# Reading a Nanobody Interface One Mutation at a Time

The target is a DinB-like domain-containing protein from Bacillaceae.

Target sequence: MNQQKETVIENCHHTLEWIENLHNISEEKWRKPIAKGKWTVAEVVGHFIYWDQYFINRIPEIIDESTLTQVDIESVNQEASRESKTKSKEEIFERFHQVREELIQLLQSLDDDLWDQEFHTNNGQYTLYGDLKRLINHDQHHIKQLEHVIY

Starting binder, a nanobody, with both chains numbered sequentially as shown: QVQLQESGGGLVQAGGSLRLSCAASERIVGVISMGWFRQAPGREREFLAQIRWRSGKTYYAESVKDRTTISRDNAKNTVYLEMNNLNADDTGIYFCAAGFSRDIPDPEKYKYWGQGTQVTVSS

Co-folded model of the target and the binder:
């Protein structure tokens, strides 16, 4: 197994388990901003769902050397925030579990040889690990933010 | 579990056309390409065509390129093969397959396979 592939998949599992351990926090903590002017815990978890969907769609585009779909980050964040406010805690955790498991399944399905390749789209050069480090960094960043709220 | 099901095989007259479809039982997470292969009696499995699932890019074996079209419908999880001007050498079992690499003709690089559909070309 490719070490880079294993690293990304291990991160995905770690994040899934860590976030799911939040299921038992109070509704008050779930809905409280993590700091002044920041998202609530609910919004952070909802944000993970949309980031996972972004990578689920993006990985095949990179591999096929297609034109990459442009994503408006502000629109994604607004949609994640809106969904977190209209859905129950249970619904959001169920959705996160489903989407993260889909991402893990996608990553597991990829041929190991793909992790050794460079991909050339019309706007840039990519590797799977180089692009997916953004997922790892994103996950770690938000877990760190949430640790301050839980305790 | 993903299952691929070919349909549209059967008896075809020489000079006629072949129209096959291959439906997946559910969306194939992570699929990069779908391909068509065939196996004539006493021969090894032969690559015919591949389509990249996302982009729609197509690739064809040189021997059939001029008379073959692969296409797909992502919403129906279905890939299609058309082949015209059939002759006796086109007789065989036709298979669809799902790939998770960038390889094109190597059957060992395809992960999910249909059971195949028999095509027989009569003279």
């Amino acid at each position: 197994m490719n070490q880079q592939k294993e690293t990304v998949i291990e991160n995905c599992h770690h994040t899934l388990e860590w976030i799911e351990n939040l299921h038992n926090i109070s509704e008050e903590k779930w809905r409280k901003p993590i700091a002044k002017g920041k998202w609530t815990v609910a919004e952070v978890v909802g944000h993970f769902i949309y980031w996972d969907q972004y990578f689920i769609n993006r990985i095949p585009e990179i591999i096929d050397e297609s034109t990459l779909t442009q994503v408006d980050i502000e629109s994604v964040n607004q949609e994640a925030s809106r969904e977190s406010k209209t859905k129950s805690k249970e619904e959001i955790f169920e959705r996160f579990h489903q989407v993260r498991e889909e991402l893990i399944q996608l990553l597991q399905s990829l041929d190991d040889d793909l992790w050794d390749q460079e991909f050339h789209t019309n706007n840039g050069q990519y590797t799977l690990y180089g692009d997916l480090k953004r997922l790892i960094n994103h996950d770690q960043h938000h877990i760190k933010q949430l640790e301050h709220v839980i305790y | 579990q993903v299952q691929l099901q070919e349909s549209g095989g059967g008896l075809v007259q020489a000079g006629g056309s072949l129209r096959l479809s291959c439906a997946a039982s559910e969306r194939i997470v992570g699929v990069i390409s779908m391909g068509w292969f065939r196996q004539a009696p006493g021969r090894e499995r032969e690559f015919l065509a591949q389509i990249r699932w996302r982009s729609g890019k197509t690739y064809y074996a040189e021997s059939v390129k001029d008379r073959t079209t692969i296409s797909r419908d992502n919403a129906k999880n279905t890939v299609y093969l058309e082949m015209n001007n059939l002759n006796a050498d086109d007789t065989g079992i036709y298979f669809c397959a799902a790939g998770f690499s960038r390889d094109i003709p190597d059957p060992e690089k395809y992960k999910y396979w249909g059971q195949g559909t028999q095509v027989t070309v009569s003279s």

All structures and binding outcomes below are computed predictions, not measurements.

## 1. R52V

The first mutation replaced Arg52, in the binder's CDR2, with valine. In the starting design, which served as the first parent (the best design so far), Arg52 lay against the target's Asp64 and formed a salt bridge with it.

The R52V variant of the binder was predicted to lose a great deal of affinity. The model could not place Val52 reliably, so there were no new contacts to read. The likely reason is charge: valine cannot pair with an acidic residue. The parent was unchanged.

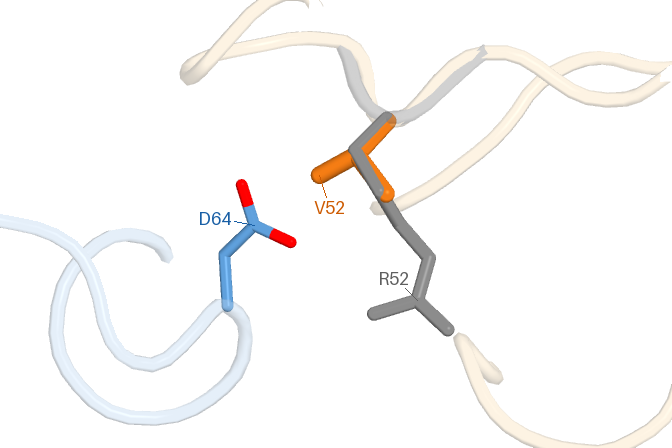
R52V near the target's Asp64, laid onto the earlier design's pose, with the old side chain in gray, the new one in orange and the target in blue. Dashes in these pictures mark polar contacts in a single prediction; the text goes by what most predictions agree on, which may be fewer bonds.

## 2. F100M

This round moved to CDR3, where Phe100 became methionine. The parent's Phe100 sat against the target's Ser109, while its backbone hydrogen-bonded to the backbone of Asp111.

With F100M in place, the binder was predicted to bind the target far more loosely. No dependable position emerged for Met100. Methionine is nonpolar, as phenylalanine is, but lacks the flat aromatic ring, and that may be what was missed. The parent stayed as it was.

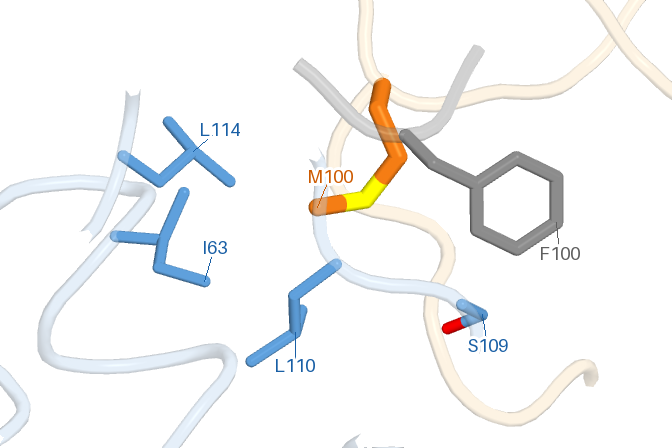
F100M with the target's Ile63, Ser109, Leu110 and Leu114.

## 3. V29A

Val29, in CDR1, was shortened to alanine. In the parent it rested against Glu102 and Leu106 on the target.

Predicted affinity class for V29A: compromised, though less severely than in the two rounds before. Ala29 lost both of those contacts and came only marginally near the target's Ser109. Alanine's smaller side chain probably left too little nonpolar surface to reach Leu106. The mutation was not carried forward.

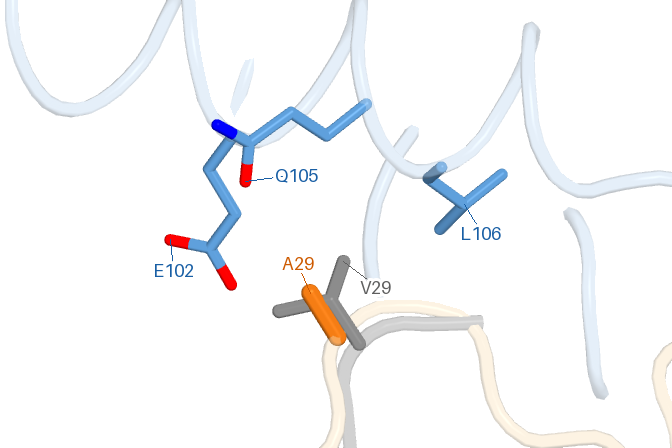
V29A with the target's Glu102, Gln105 and Leu106.

## 4. R52S

Position 52 came up again, this time with serine. The parent still had Arg52, in contact with the target's Asp64 and paired with its charge.

Under R52S, predicted affinity for the target went down sharply. As with valine, the new residue had no trustworthy placement. Serine is polar but small and uncharged, so polarity alone was apparently no substitute for arginine's positive charge. Arg52 remained in the parent.

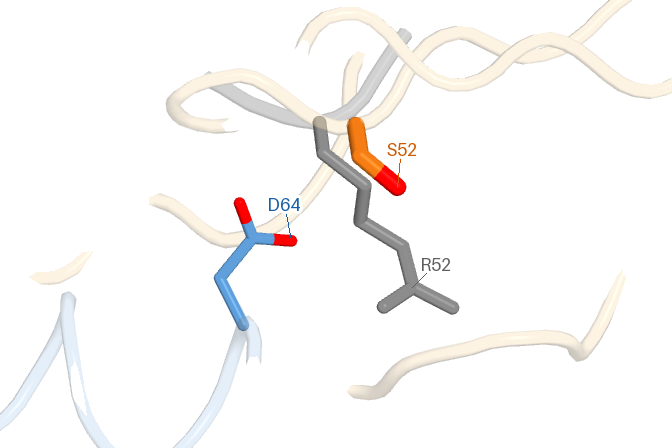
R52S with the target's Asp64.

## 5. R102Y

Arg102, in CDR3, was changed to tyrosine. The parent's arginine touched four target residues, Ile63, Glu65, Leu114 and Phe119, and formed a salt bridge with Glu65.

The R102Y variant was predicted to lose much of its affinity. Tyr102 could not be positioned with confidence. Tyrosine is large enough to make broad contact, but it carries no positive charge to offer Glu65, which is a plausible cause of the loss. The parent kept Arg102.

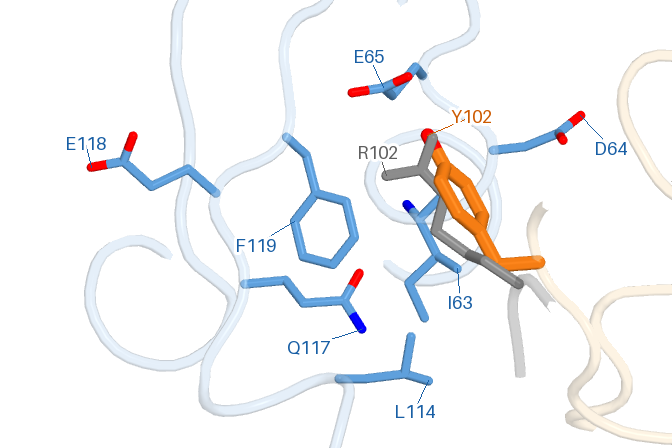
R102Y, laid onto the earlier design's pose, with the target's Ile63, Asp64, Glu65, Leu114, Gln117, Glu118 and Phe119.

## 6. R52W

A third replacement for Arg52 was tryptophan, a bulky aromatic residue. The arginine it replaced had both contact and a salt bridge with the target's Asp64.

Once R52W was introduced, the binder was expected to bind the target more loosely. Trp52 did stay against Asp64, but without the salt bridge. Elsewhere, the backbone of the binder's Arg54 gained a hydrogen bond to Asp64, and Arg102 gained one to Gln117 while losing its packing against Glu65 and Leu114. Contact without charge pairing seems to have been a poor exchange. The parent did not change.

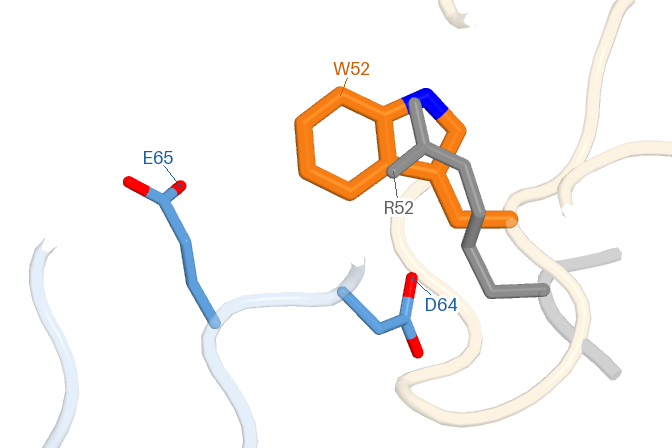
R52W with the target's Asp64 and Glu65.

## 7. I32D

In CDR1, Ile32 was replaced by aspartate. The parent's isoleucine made a nonpolar contact with the target's Ile63.

Predicted affinity class for I32D: severely compromised. The modelling settled on no convincing position for Asp32. A negative charge is a poor partner for a greasy isoleucine, which probably explains much of the drop. Ile32 was retained.

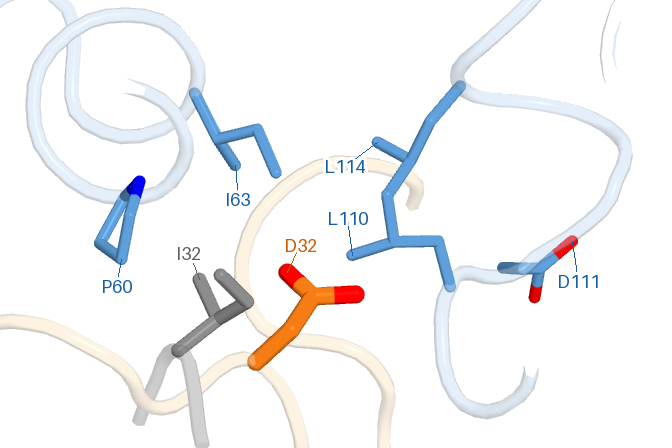
I32D with the target's Pro60, Ile63, Leu110, Asp111 and Leu114.

## 8. R102A

Alanine took the place of Arg102, removing most of the side chain that had reached the target's Ile63, Glu65, Leu114 and Phe119 and had paired with Glu65's charge.

Under R102A, modelled affinity for the target fell steeply. Ala102 had no reliable pose. Alanine offers neither the charge nor the length of arginine, so this result alone cannot say which mattered more. The parent went forward with Arg102 intact.

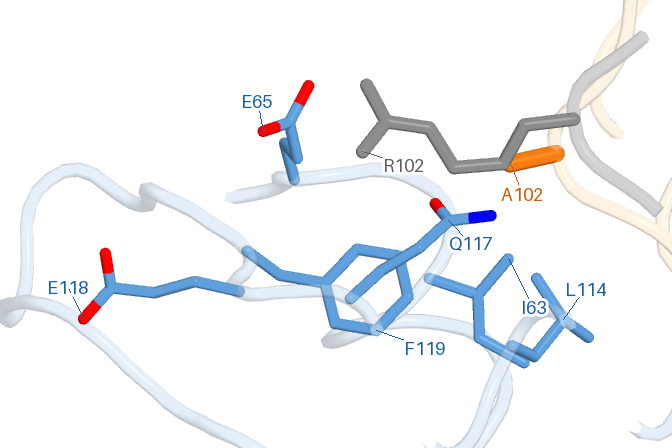
R102A with the target's Ile63, Glu65, Leu114, Gln117, Glu118 and Phe119.

## 9. R54V

Arg54, in CDR2, became valine. In the parent its side chain hydrogen-bonded to the backbone of the target's Asn57, touched Asn57 and Glu61, and formed a salt bridge with Glu61.

The R54V variant was predicted to gain a great deal of affinity. Val54 gave up the salt bridge but settled against Pro60, Glu61 and Asp64, and its backbone formed a hydrogen bond to Asp64. A compact nonpolar side chain may simply suit Pro60 better than a charged one. R54V became part of the new parent.

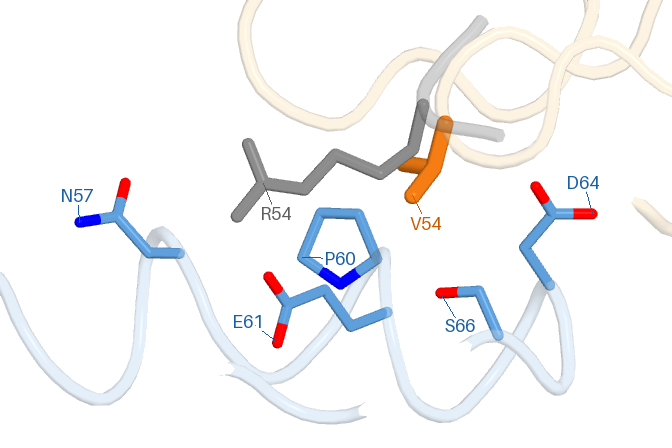
R54V with the target's Asn57, Pro60, Glu61, Asp64 and Ser66.

## 10. V29P

With Val54 now in the parent, position 29 was revisited and valine became proline. Val29 still lay against the target's Glu102 and Leu106.

With V29P in place, the binder was predicted to bind the target more loosely. Pro29 kept its contact with Glu102 but lost the one with Leu106. As with alanine earlier, the missing nonpolar contact with Leu106 is a reasonable suspect. The parent kept Val29.

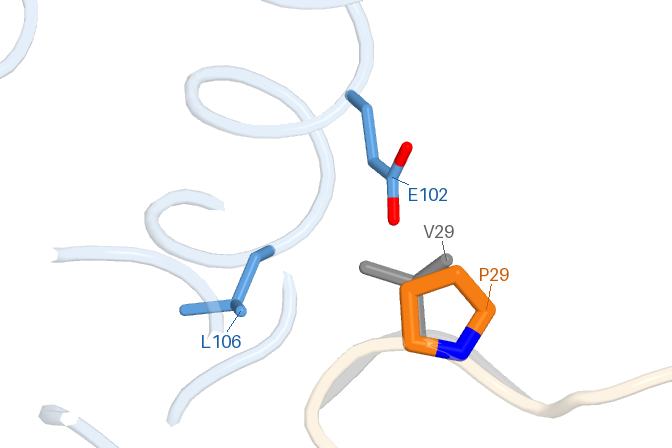
V29P with the target's Glu102 and Leu106.

## 11. I32Y

Ile32 was next changed to tyrosine, which is larger, aromatic and partly polar. The parent's isoleucine was in contact with the target's Ile63.

Predicted affinity class for I32Y: severely compromised. Tyr32 found no dependable position. Since aspartate had also failed here, the site appears to favor a purely nonpolar side chain of modest size. Ile32 stayed.

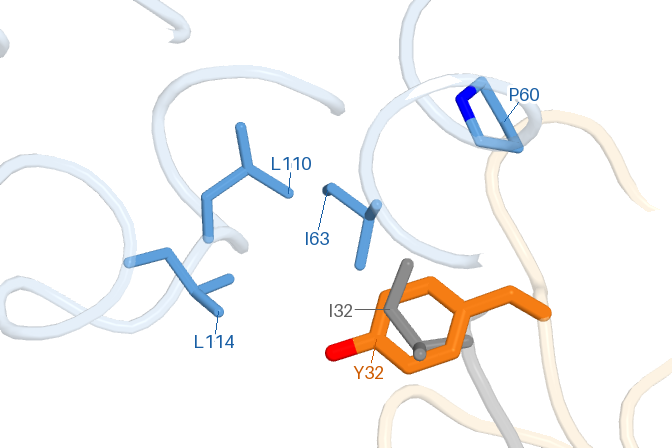
I32Y with the target's Pro60, Ile63, Leu110 and Leu114.

## 12. R102M

Methionine was the third replacement for Arg102. In the current parent, that arginine touched Ile63, Glu65, Leu114 and Phe119 on the target, hydrogen-bonded to the backbone of Ile63, and held its salt bridge with Glu65.

Under R102M, predicted affinity for the target dropped sharply. Met102 could not be placed with confidence. Methionine is long and flexible but uncharged, so length and nonpolar surface were evidently not enough. All three replacements at this position lacked the positive charge. The parent was unchanged.

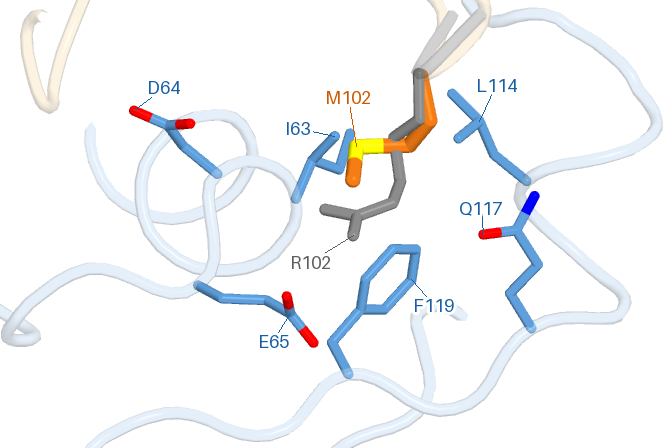
R102M with the target's Ile63, Asp64, Glu65, Leu114, Gln117 and Phe119.

## 13. F100Y

Phe100 was replaced by tyrosine, which keeps the aromatic ring and adds a hydroxyl group. The parent's phenylalanine lay against the target's Ser109, with a backbone-to-backbone hydrogen bond to Asp111.

The F100Y variant was predicted to gain affinity. Tyr100 kept those contacts and added Leu106 and Leu110. Nearby, the binder's Ser101 and Lys111 gained hydrogen bonds to Asp111 and Ser109, while Arg27 lost a salt bridge with Glu102 and Val29 lost its contact with Leu106. The wider reach of the aromatic ring probably helped. F100Y joined R54V in the new parent.

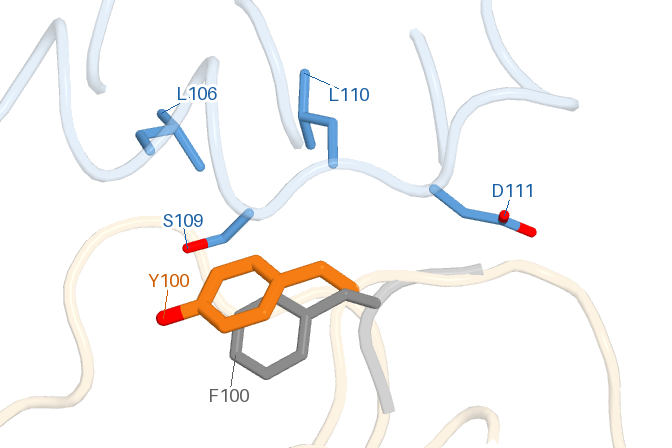
F100Y with the target's Leu106, Ser109, Leu110 and Asp111.

## 14. K111Q

Lys111, in CDR3, became glutamine, which is polar but uncharged. In the parent, the lysine hydrogen-bonded to the target's Ser109.

With K111Q in place, the binder was predicted to bind the target about as before. Gln111 lost the hydrogen bond and only grazed Ser109. That bond therefore seems to have contributed little. The parent kept Lys111.

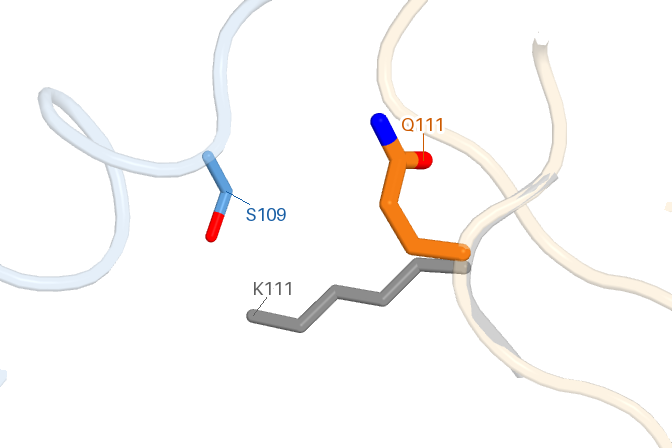
K111Q with the target's Ser109.

## 15. K57R

In CDR2, Lys57 was changed to arginine, another positively charged residue. The parent's lysine had no lasting contact with the target.

Predicted affinity class for K57R: essentially unaltered. Arg57 formed a salt bridge with Asp64 and a hydrogen bond to its backbone, and the binder's Arg52 regained a salt bridge with Asp64. Val54, however, lost its backbone hydrogen bond to that same residue. The gains and the loss may have roughly offset each other. K57R was not carried forward.

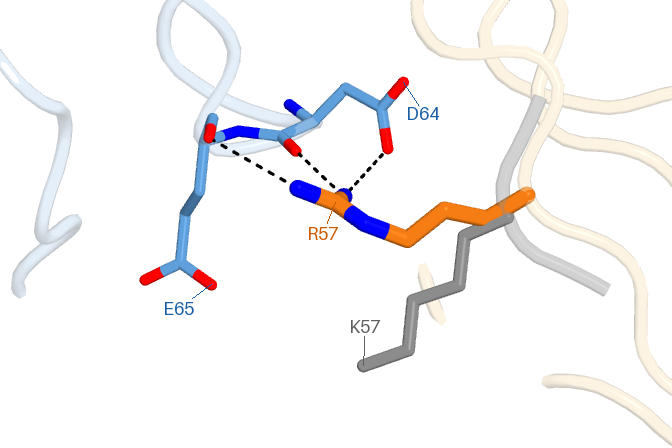
K57R with the target's Asp64 and Glu65.

## 16. V31L

Val31, in CDR1, became leucine, a slightly larger nonpolar residue. The parent's valine was only at the margin of the target's Pro60.

Under V31L, predicted affinity for the target held steady. Leu31 stayed just as marginal. Arg52 again gained a salt bridge with Asp64 while Val54 lost its backbone hydrogen bond there, with no net benefit. The extra bulk apparently had nothing to press against. The parent stood.

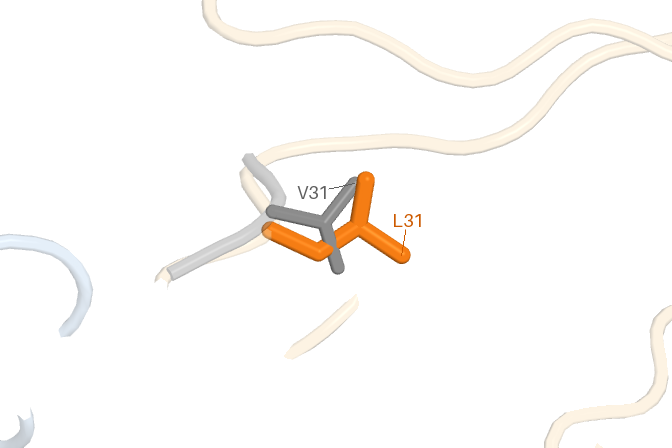
V31L, with no target residue close enough to be drawn.

## The final design

The best design carried two mutations, R54V and F100Y, and was predicted to bind far better than the starting binder.

Final binder sequence: QVQLQESGGGLVQAGGSLRLSCAASERIVGVISMGWFRQAPGREREFLAQIRWVSGKTYYAESVKDRTTISRDNAKNTVYLEMNNLNADDTGIYFCAAGYSRDIPDPEKYKYWGQGTQVTVSS

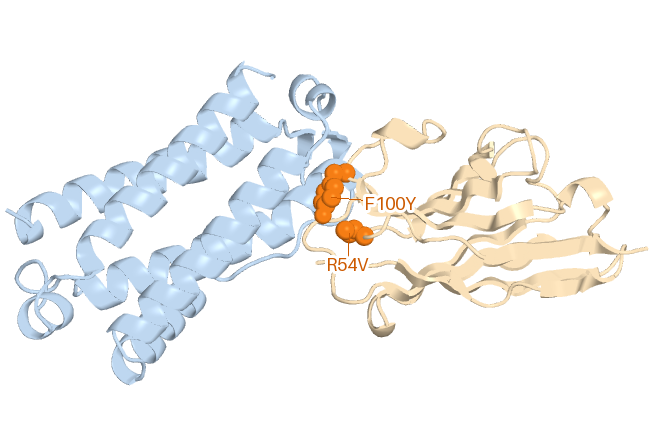
The whole final complex, with the target in pale blue, the binder in pale orange and the side chains that differ from the start as orange spheres.

## What this target wants from a binder

The predictions favor positive charge at two binder positions. Arg52 faces the target's Asp64, and Arg102 faces Glu65 with nonpolar neighbors around it. Every uncharged replacement tried at either position was predicted to weaken binding.

Charge is not useful everywhere, though. At position 54, valine against Pro60 and Asp64 was favored over an arginine that already had a salt bridge. At position 32, isoleucine suits Ile63, while aspartate and tyrosine were both predicted to do badly. Position 29 favors valine over alanine or proline, although its contact with Leu106 vanished in the improved F100Y design, so the reason remains uncertain.

Position 100 favors an aromatic residue, with tyrosine ahead of phenylalanine and methionine far behind. Positions 31, 57 and 111 tolerated the single changes tried, and new contacts at Asp64 brought no predicted gain. The advice is to protect the two arginines, fit nonpolar side chains to the nonpolar patches, and avoid judging a mutation by its number of polar contacts alone.